# Tuning a minibinder for an HMA domain-containing protein

The target is an HMA domain-containing protein.

Target sequence: MCSCQEHSKSTTETAAKPLDNGVSFRVDDMTCGHCAGTIKKAIETTLPGTAVNADPESKLVTVEGFGDYAAIKSIVIGAGYTPSAAPASA

Starting binder: RNLIIVLAKSKKEMDRIKDILDRYYDEIKRRAKEKGKDKILILPIMLSKAYVFWGEYDEDVRRIFIDIYEEIRRELKERGFSDVEVELILQN

Co-folded model of the target and the binder:
Amino acid sequence: MCSCQEHSKSTTETAAKPLDNGVSFRVDDMTCGHCAGTIKKAIETTLPGTAVNADPESKLVTVEGFGDYAAIKSIVIGAGYTPSAAPASA
Amino acid sequence: RNLIIVLAKSKKEMDRIKDILDRYYDEIKRRAKEKGKDKILILPIMLSKAYVFWGEYDEDVRRIFIDIYEEIRRELKERGFSDVEVELILQN
């Protein structure tokens, strides 16, 4: 069984990211690290040059280097997940 | 860059249309070569329920993507795949 109770190992090395050149959104059905990795890979593969952080704990995905949410939404749906209809507020 | 995103309702539906989309990928490359644009990067990207035609920006490749977008929509509709969404995204 995986241990999900260790909150002290959160990926807190999140550097400050420019919000003007990207988008944040929620994926409520992103339930685990594998799901987050799939979403990250789908976006980065389809949109070379982007940097994606996907956090299954907060359900938040942040994409840097590309800000067209309509395209990102289609990619995430195509990967099998349900992105929020509009970008999330930070 | 130029993108055509073909989004199916399920993986099973995407599997049923993949051969059609592979033909259109080959056709994009053929038309690009006819225009002398064989050095412009054009890739197929497969996701679970989506097939993405990815193309590096070029004015002639952009026209090819517009034409192929309409042809894919027409062929999928004719074959009874009217619930498959086809999206065209043109960016400089």

Every structure and binding outcome here is a computer prediction, not a measurement.

## Step 1: L3F and V52N

Problem: Binder Leu3 grazes target Leu47, and binder Val52 rests on target Thr46. What happens with L3F and V52N?

Solution: The pair underperforms in silico, so the start remains the working design. No reliable bound structure emerges, and either strand edit could be responsible.

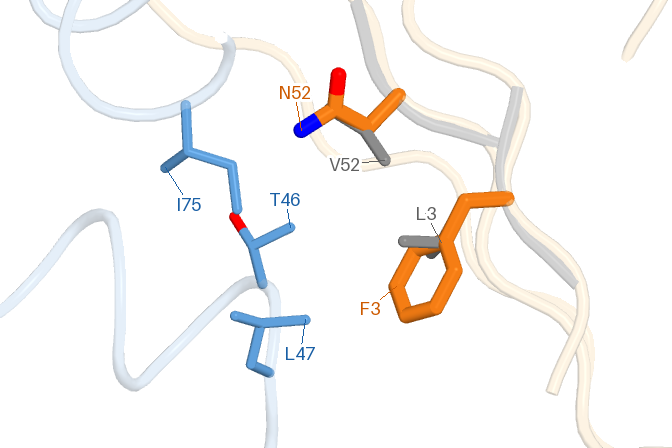
L3F and V52N laid onto the earlier pose, with old side chains gray, new ones orange, and target Thr46, Leu47 and Ile75 blue. Throughout, dashed lines are the polar contacts of just the one model drawn; the discussion ignores those that don't recur across predictions.

## Step 2: K49W and W54Q

Problem: Binder Lys49, in a loop, touches target Gly78 and shares a backbone hydrogen bond with it. Binder Trp54 lies against target Pro48 and hydrogen-bonds to the Thr46 backbone. How do K49W and W54Q fare?

Solution: They underperform in silico and are dropped. The binder's placement is uncertain; added bulk in the loop or the lost ring at 54 might explain it.

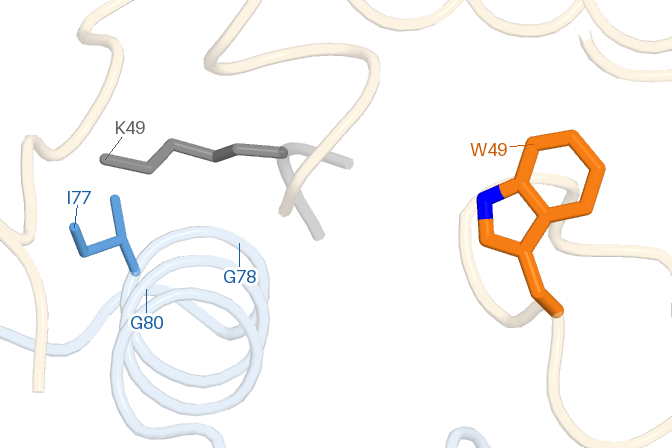
K49W overlaid on the earlier pose, with target Ile77, Gly78 and Gly80.

## Step 3: L47I and A50G

Problem: Binder Leu47, on strand 2, nestles among the target's helical residues Ala42, Ile75 and Gly78. Binder Ala50 also meets Gly78. What do L47I and A50G do?

Solution: This variant underperforms in silico and has no dependable pose. Isoleucine branches closer to the backbone and glycine removes a methyl group, so either could loosen the fit.

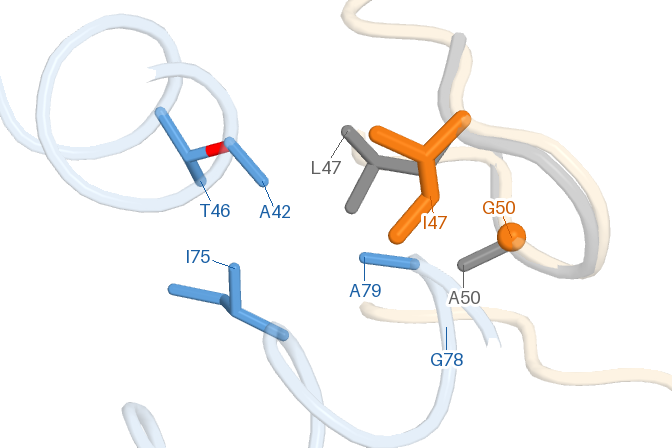
L47I and A50G on the earlier pose, with target Ala42, Thr46, Ile75, Gly78 and Ala79.

## Step 4: L47K and E87Q

Problem: Binder Leu47 contacts target Ala42, Ile75 and Gly78, while binder Glu87, on strand 4, hydrogen-bonds to target Ser74. What about L47K with E87Q?

Solution: In silico, the combination underperforms, with no trustworthy contacts to inspect. Burying lysine's charge in a nonpolar patch is a plausible cost, though E87Q may contribute.

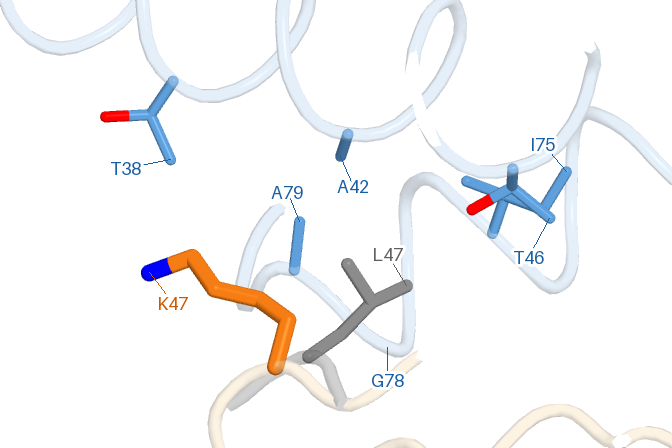
L47K on the earlier pose, with target Thr38, Ala42, Thr46, Ile75, Gly78 and Ala79.

## Step 5: L47M

Problem: How does L47M alone compare with the binder's leucine against target Ala42, Ile75 and Gly78?

Solution: Methionine underperforms in silico, leaving the docking uncertain. Being hydrophobic is apparently not enough: leucine's compact fork probably fits this patch better than a longer, flexible chain.

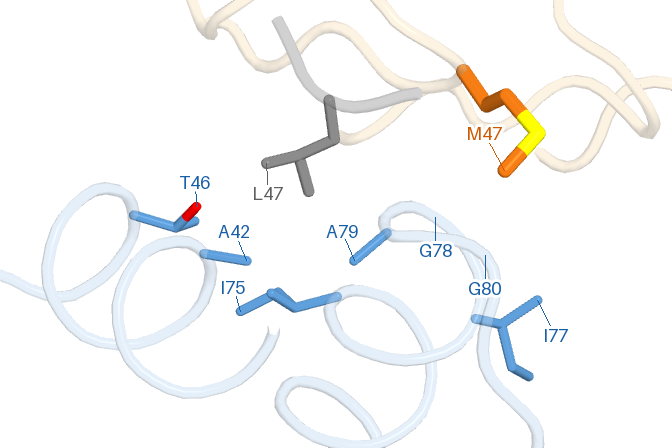
L47M on the earlier pose, with target Ala42, Thr46, Ile75, Ile77, Gly78, Ala79 and Gly80.

## Step 6: L47H and E87S

Problem: Binder Leu47 covers target Ala42, Ile75 and Gly78, and binder Glu87 reaches target Ser74. What follows from L47H and E87S?

Solution: The working design outperforms this variant in silico. No convincing complex forms. Histidine may be too polar for the patch, or serine too short to reach Ser74.

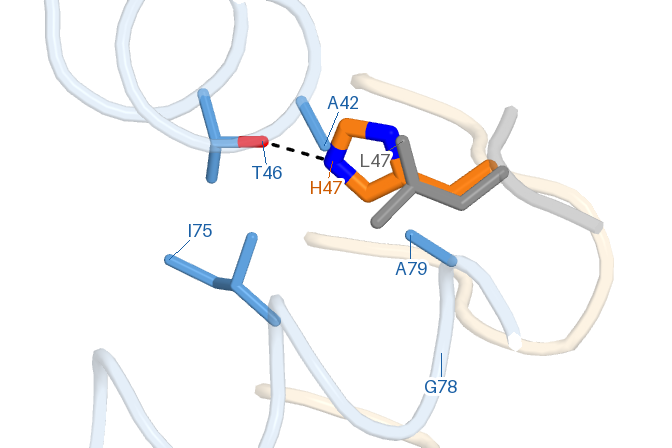
L47H with target Ala42, Thr46, Ile75, Gly78 and Ala79.

## Step 7: L7R and S48K

Problem: Binder Leu7, on strand 1, leans on target Ile77. Binder Ser48, in the loop, hydrogen-bonds to target Gly78, backbone to backbone. How do L7R and S48K perform?

Solution: Together they underperform in silico, and the binding mode is unresolved. Both put long, positive side chains beside a largely nonpolar surface, which may suit neither.

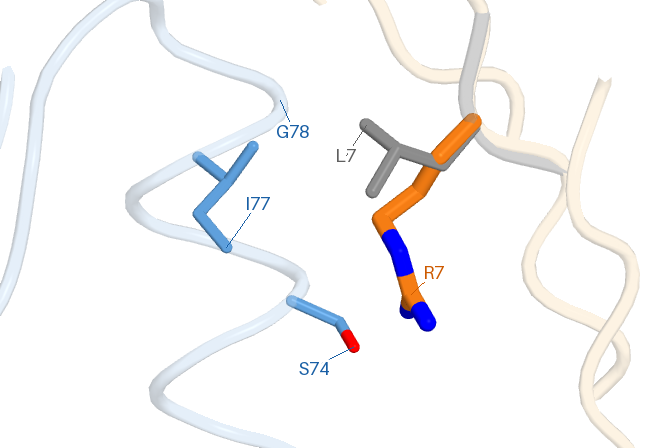
L7R overlaid on the earlier pose, with target Ser74, Ile77 and Gly78.

## Step 8: W54F and E87M

Problem: Binder Trp54 touches target Pro48 and hydrogen-bonds to the Thr46 backbone; binder Glu87 bonds to target Ser74. What comes of W54F and E87M?

Solution: The result is roughly a tie in silico, and the working design stays. Both hydrogen bonds disappear, but Phe54 still meets target Pro48 and Met87 finds target Ala70. Binder Arg1 and Ile5 gain contacts with target Phe66 and Ala71, respectively. The added packing may offset the lost bonds.

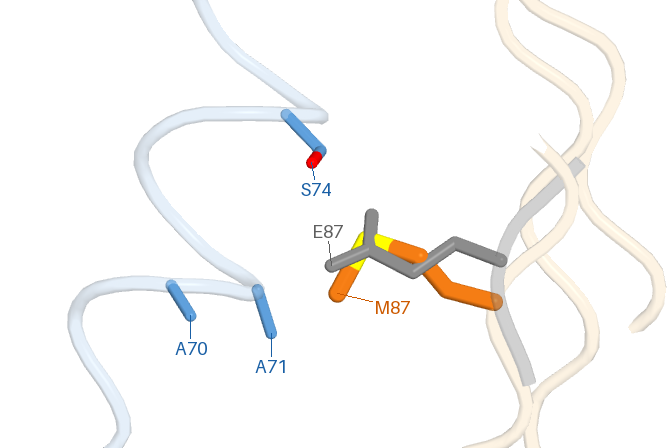
E87M with target Ala70, Ala71 and Ser74.

## Step 9: L7M and S48Y

Problem: Binder Leu7 touches target Ile77, and binder Ser48 has its backbone bond to target Gly78. Where do L7M and S48Y lead?

Solution: To a variant that underperforms in silico and cannot be placed reliably. Methionine might pack less snugly, or tyrosine might crowd the loop.

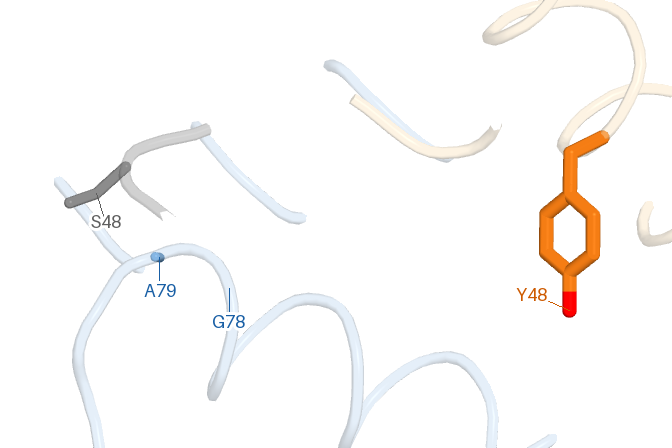
S48Y on the earlier pose, with target Gly78 and Ala79.

## Step 10: I5T

Problem: Binder Ile5, on strand 1, sits against target Ser74. What does I5T change?

Solution: The edit underperforms in silico, with no clear bound arrangement. Threonine keeps the branching but is smaller and more polar, suggesting that nonpolar bulk matters here, even opposite a serine.

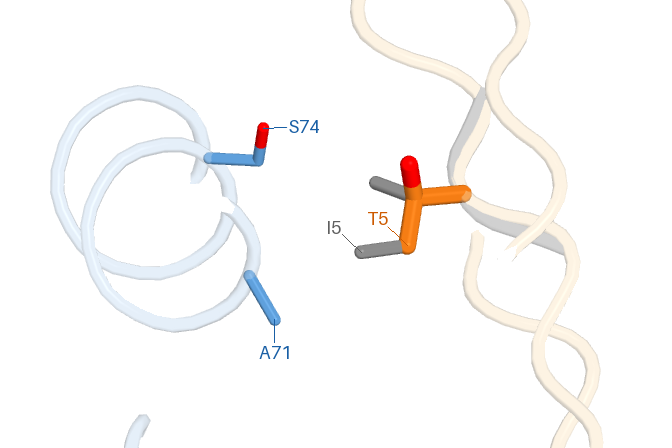
I5T overlaid on the earlier pose, with target Ala71 and Ser74.

## Step 11: S48P and Q91A

Problem: Binder Ser48 bonds through its backbone to target Gly78, and binder Gln91, on strand 4, contacts target Phe66. How do S48P and Q91A compare?

Solution: They outperform the start in silico, and both enter the working design. Binder Pro48 trades the hydrogen bond for packing against target Ala79. Ala91 makes no lasting contact, and binder Arg1 loses its hydrogen bond to the backbone of target Pro48. Proline may stiffen the loop in a useful shape, but neither edit can be credited alone.

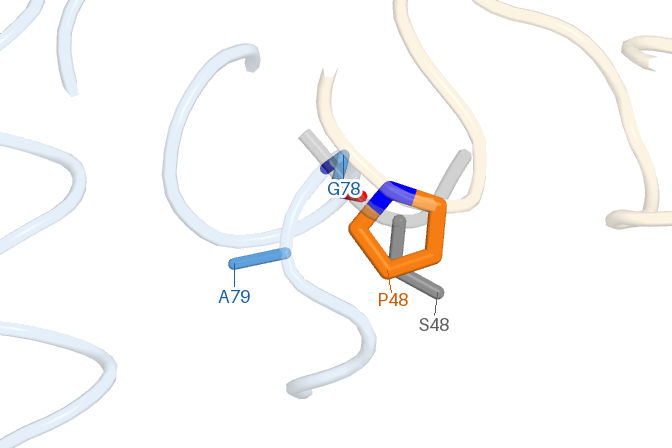
S48P with target Gly78 and Ala79.

## Step 12: L47S and I89L

Problem: Binder Leu47 fits against target Ala42, Ile75 and Gly78, and binder Ile89 against target Ala71. What is the effect of L47S and I89L?

Solution: The variant underperforms the new working design by a wide margin in silico. It has no credible pose. Serine probably leaves the nonpolar patch uncovered, although reshaping residue 89 could also hurt.

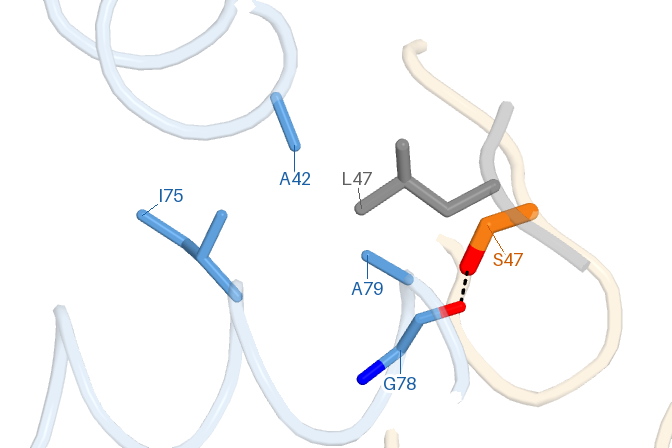
L47S with target Ala42, Ile75, Gly78 and Ala79.

## Step 13: W54L

Problem: Binder Trp54, on strand 3, offers target Pro48 a ring and the Thr46 backbone a hydrogen bond. How does W54L do?

Solution: Leucine underperforms heavily in silico, and its contacts cannot be assigned. Since the phenylalanine variant in step 8 holds level without that bond, the flat aromatic surface is probably the greater loss.

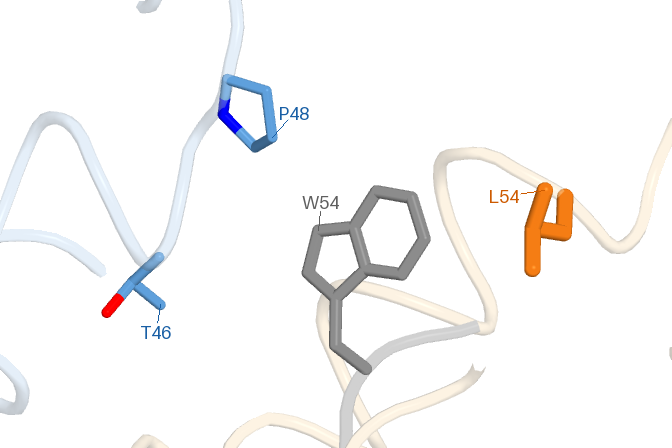
W54L on the earlier pose, with target Thr46 and Pro48.

## Step 14: L3Q and W54F

Problem: Binder Leu3 brushes target Thr46 and Leu47, while binder Trp54 engages target Thr46 and Pro48. What happens with L3Q and W54F?

Solution: In silico, the pair underperforms sharply and yields no dependable complex. Phenylalanine is tolerated in step 8, which casts suspicion on a polar residue at 3, but the differing backgrounds prevent a firm verdict.

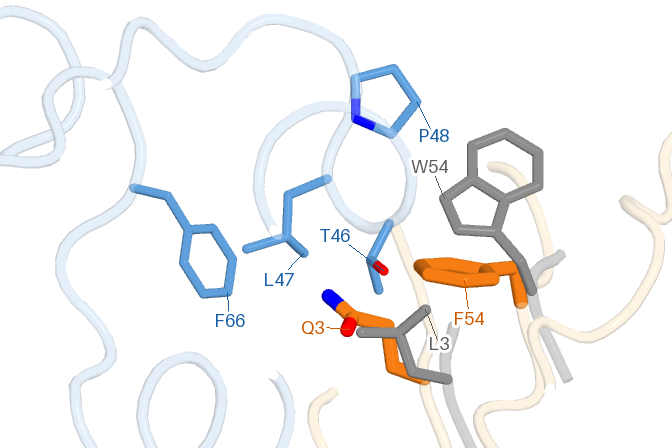
W54F and L3Q with target Thr46, Leu47, Pro48 and Phe66.

## Step 15: D67E and L90I

Problem: Neither binder Asp67, on helix 2, nor Leu90, on strand 4, consistently touches the target. Do D67E and L90I make a difference?

Solution: Performance is about level in silico, and neither edit is kept. The new residues also lack steady contacts, as might be expected of conservative swaps outside the interface. Binder Lys49 loses a contact with target Ile77 at no evident cost.

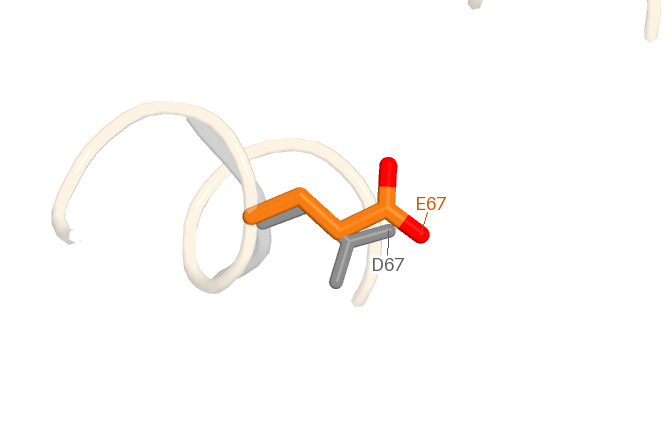
D67E, with no target residue near enough to draw.

## Step 16: L7I and I45H

Problem: Binder Leu7 meets target Ile77, and binder Ile45, on strand 2, spans target Thr45 and Thr46. How do L7I and I45H fare?

Solution: They underperform in silico and are set aside. Ile7 contacts target Ser74 instead of Ile77, while His45 keeps both threonines. Binder Lys49 also loses Ile77, and binder Trp54 loses its bond to target Thr46. The altered shapes may shift how the sheet sits.

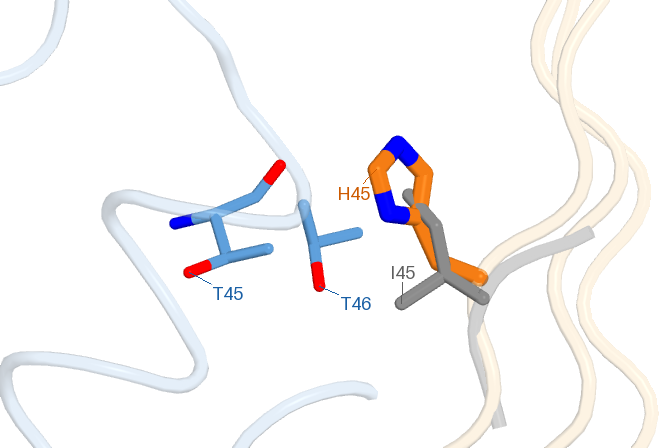
I45H with target Thr45 and Thr46.

## Step 17: R1S and W54Y

Problem: Binder Arg1 now only skims target Pro48. Binder Trp54 rests on that proline and bonds to the target's Thr46 backbone. What do R1S and W54Y bring?

Solution: This pair outperforms the working design in silico and is carried forward. Ser1 lightly touches target Phe66, and Tyr54 keeps the proline contact without the hydrogen bond. That fits a preference for an aromatic ring, but the contacts do not explain the gain or show which edit supplies it.

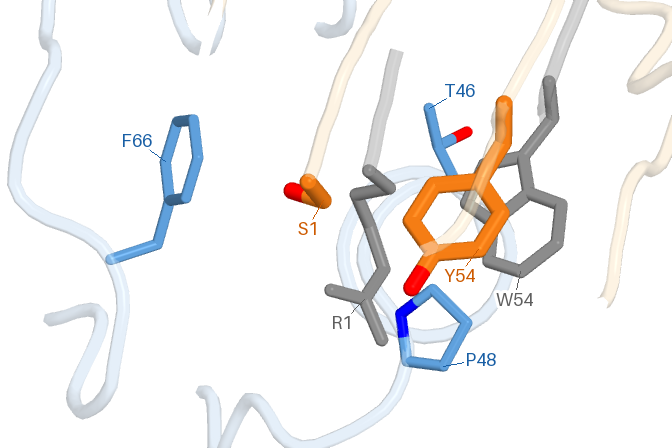
W54Y and R1S with target Thr46, Pro48 and Phe66.

## Step 18: V52S

Problem: Binder Val52, on strand 3, presses against target Thr46. What does V52S do?

Solution: It far outperforms the working design in silico and is kept. Ser52 only grazes Thr46, while binder Ile5 gains target Ile75 and binder Leu47 gains target Ala79. A smaller side chain may let the sheet settle closer. The asparagine of step 1, tried alongside L3F, would not free that room.

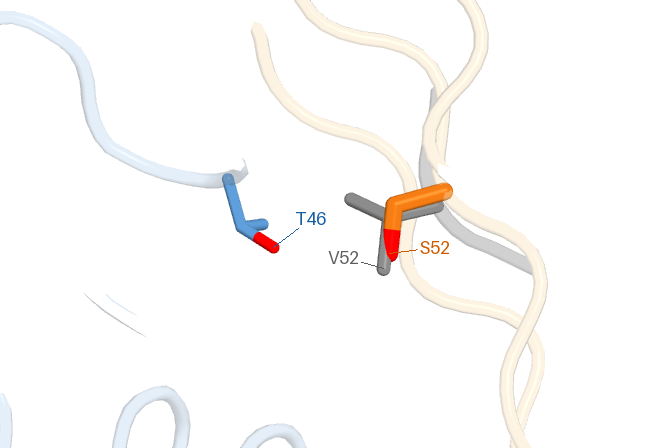
V52S with target Thr46.

## What this target wants

The best design carries R1S, S48P, V52S, W54Y and Q91A. It far outperforms the start in silico, and its interface is predicted with confidence.

Final sequence: SNLIIVLAKSKKEMDRIKDILDRYYDEIKRRAKEKGKDKILILPIMLPKAYSFYGEYDEDVRRIFIDIYEEIRRELKERGFSDVEVELILAN

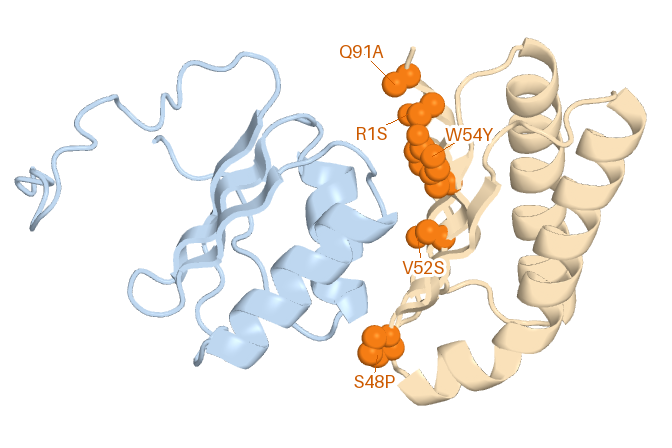
The final complex, with the target pale blue, the binder pale orange, and side chains that differ from the start as orange spheres.

The predictions favor a mostly nonpolar sheet laid against the target's helices. At its center is binder Leu47, against target Ala42, Ile75, Gly78 and Ala79, along with binder Ile5, against target Ala71, Ser74 and Ile75. Other branched hydrophobic residues on the binder extend this surface: Leu7 meets target Ser74 and Ile77, Ile45 meets target Thr45 and Thr46, and Ile89 meets target Phe66 and Ala71.

Around that core, the predictions favor a small serine at binder position 52 and an aromatic ring at 54, facing target Pro48. In the best design, binder Pro48 touches target Ala79, and binder Lys49 and Ala50 hug target Gly78. Hydrogen bonds join the backbones of binder Lys49 and target Gly78, and link binder Glu87 to target Ser74, though the latter appears replaceable. The support for binder Pro48 and Tyr54 comes only from paired edits.

The clearest things to avoid in the binder are methionine at 47, threonine at 5 and leucine at 54. Paired edits also argue, less firmly, against polar or charged residues at 3, 7 and 47, and against bulky replacements at 48 and 49.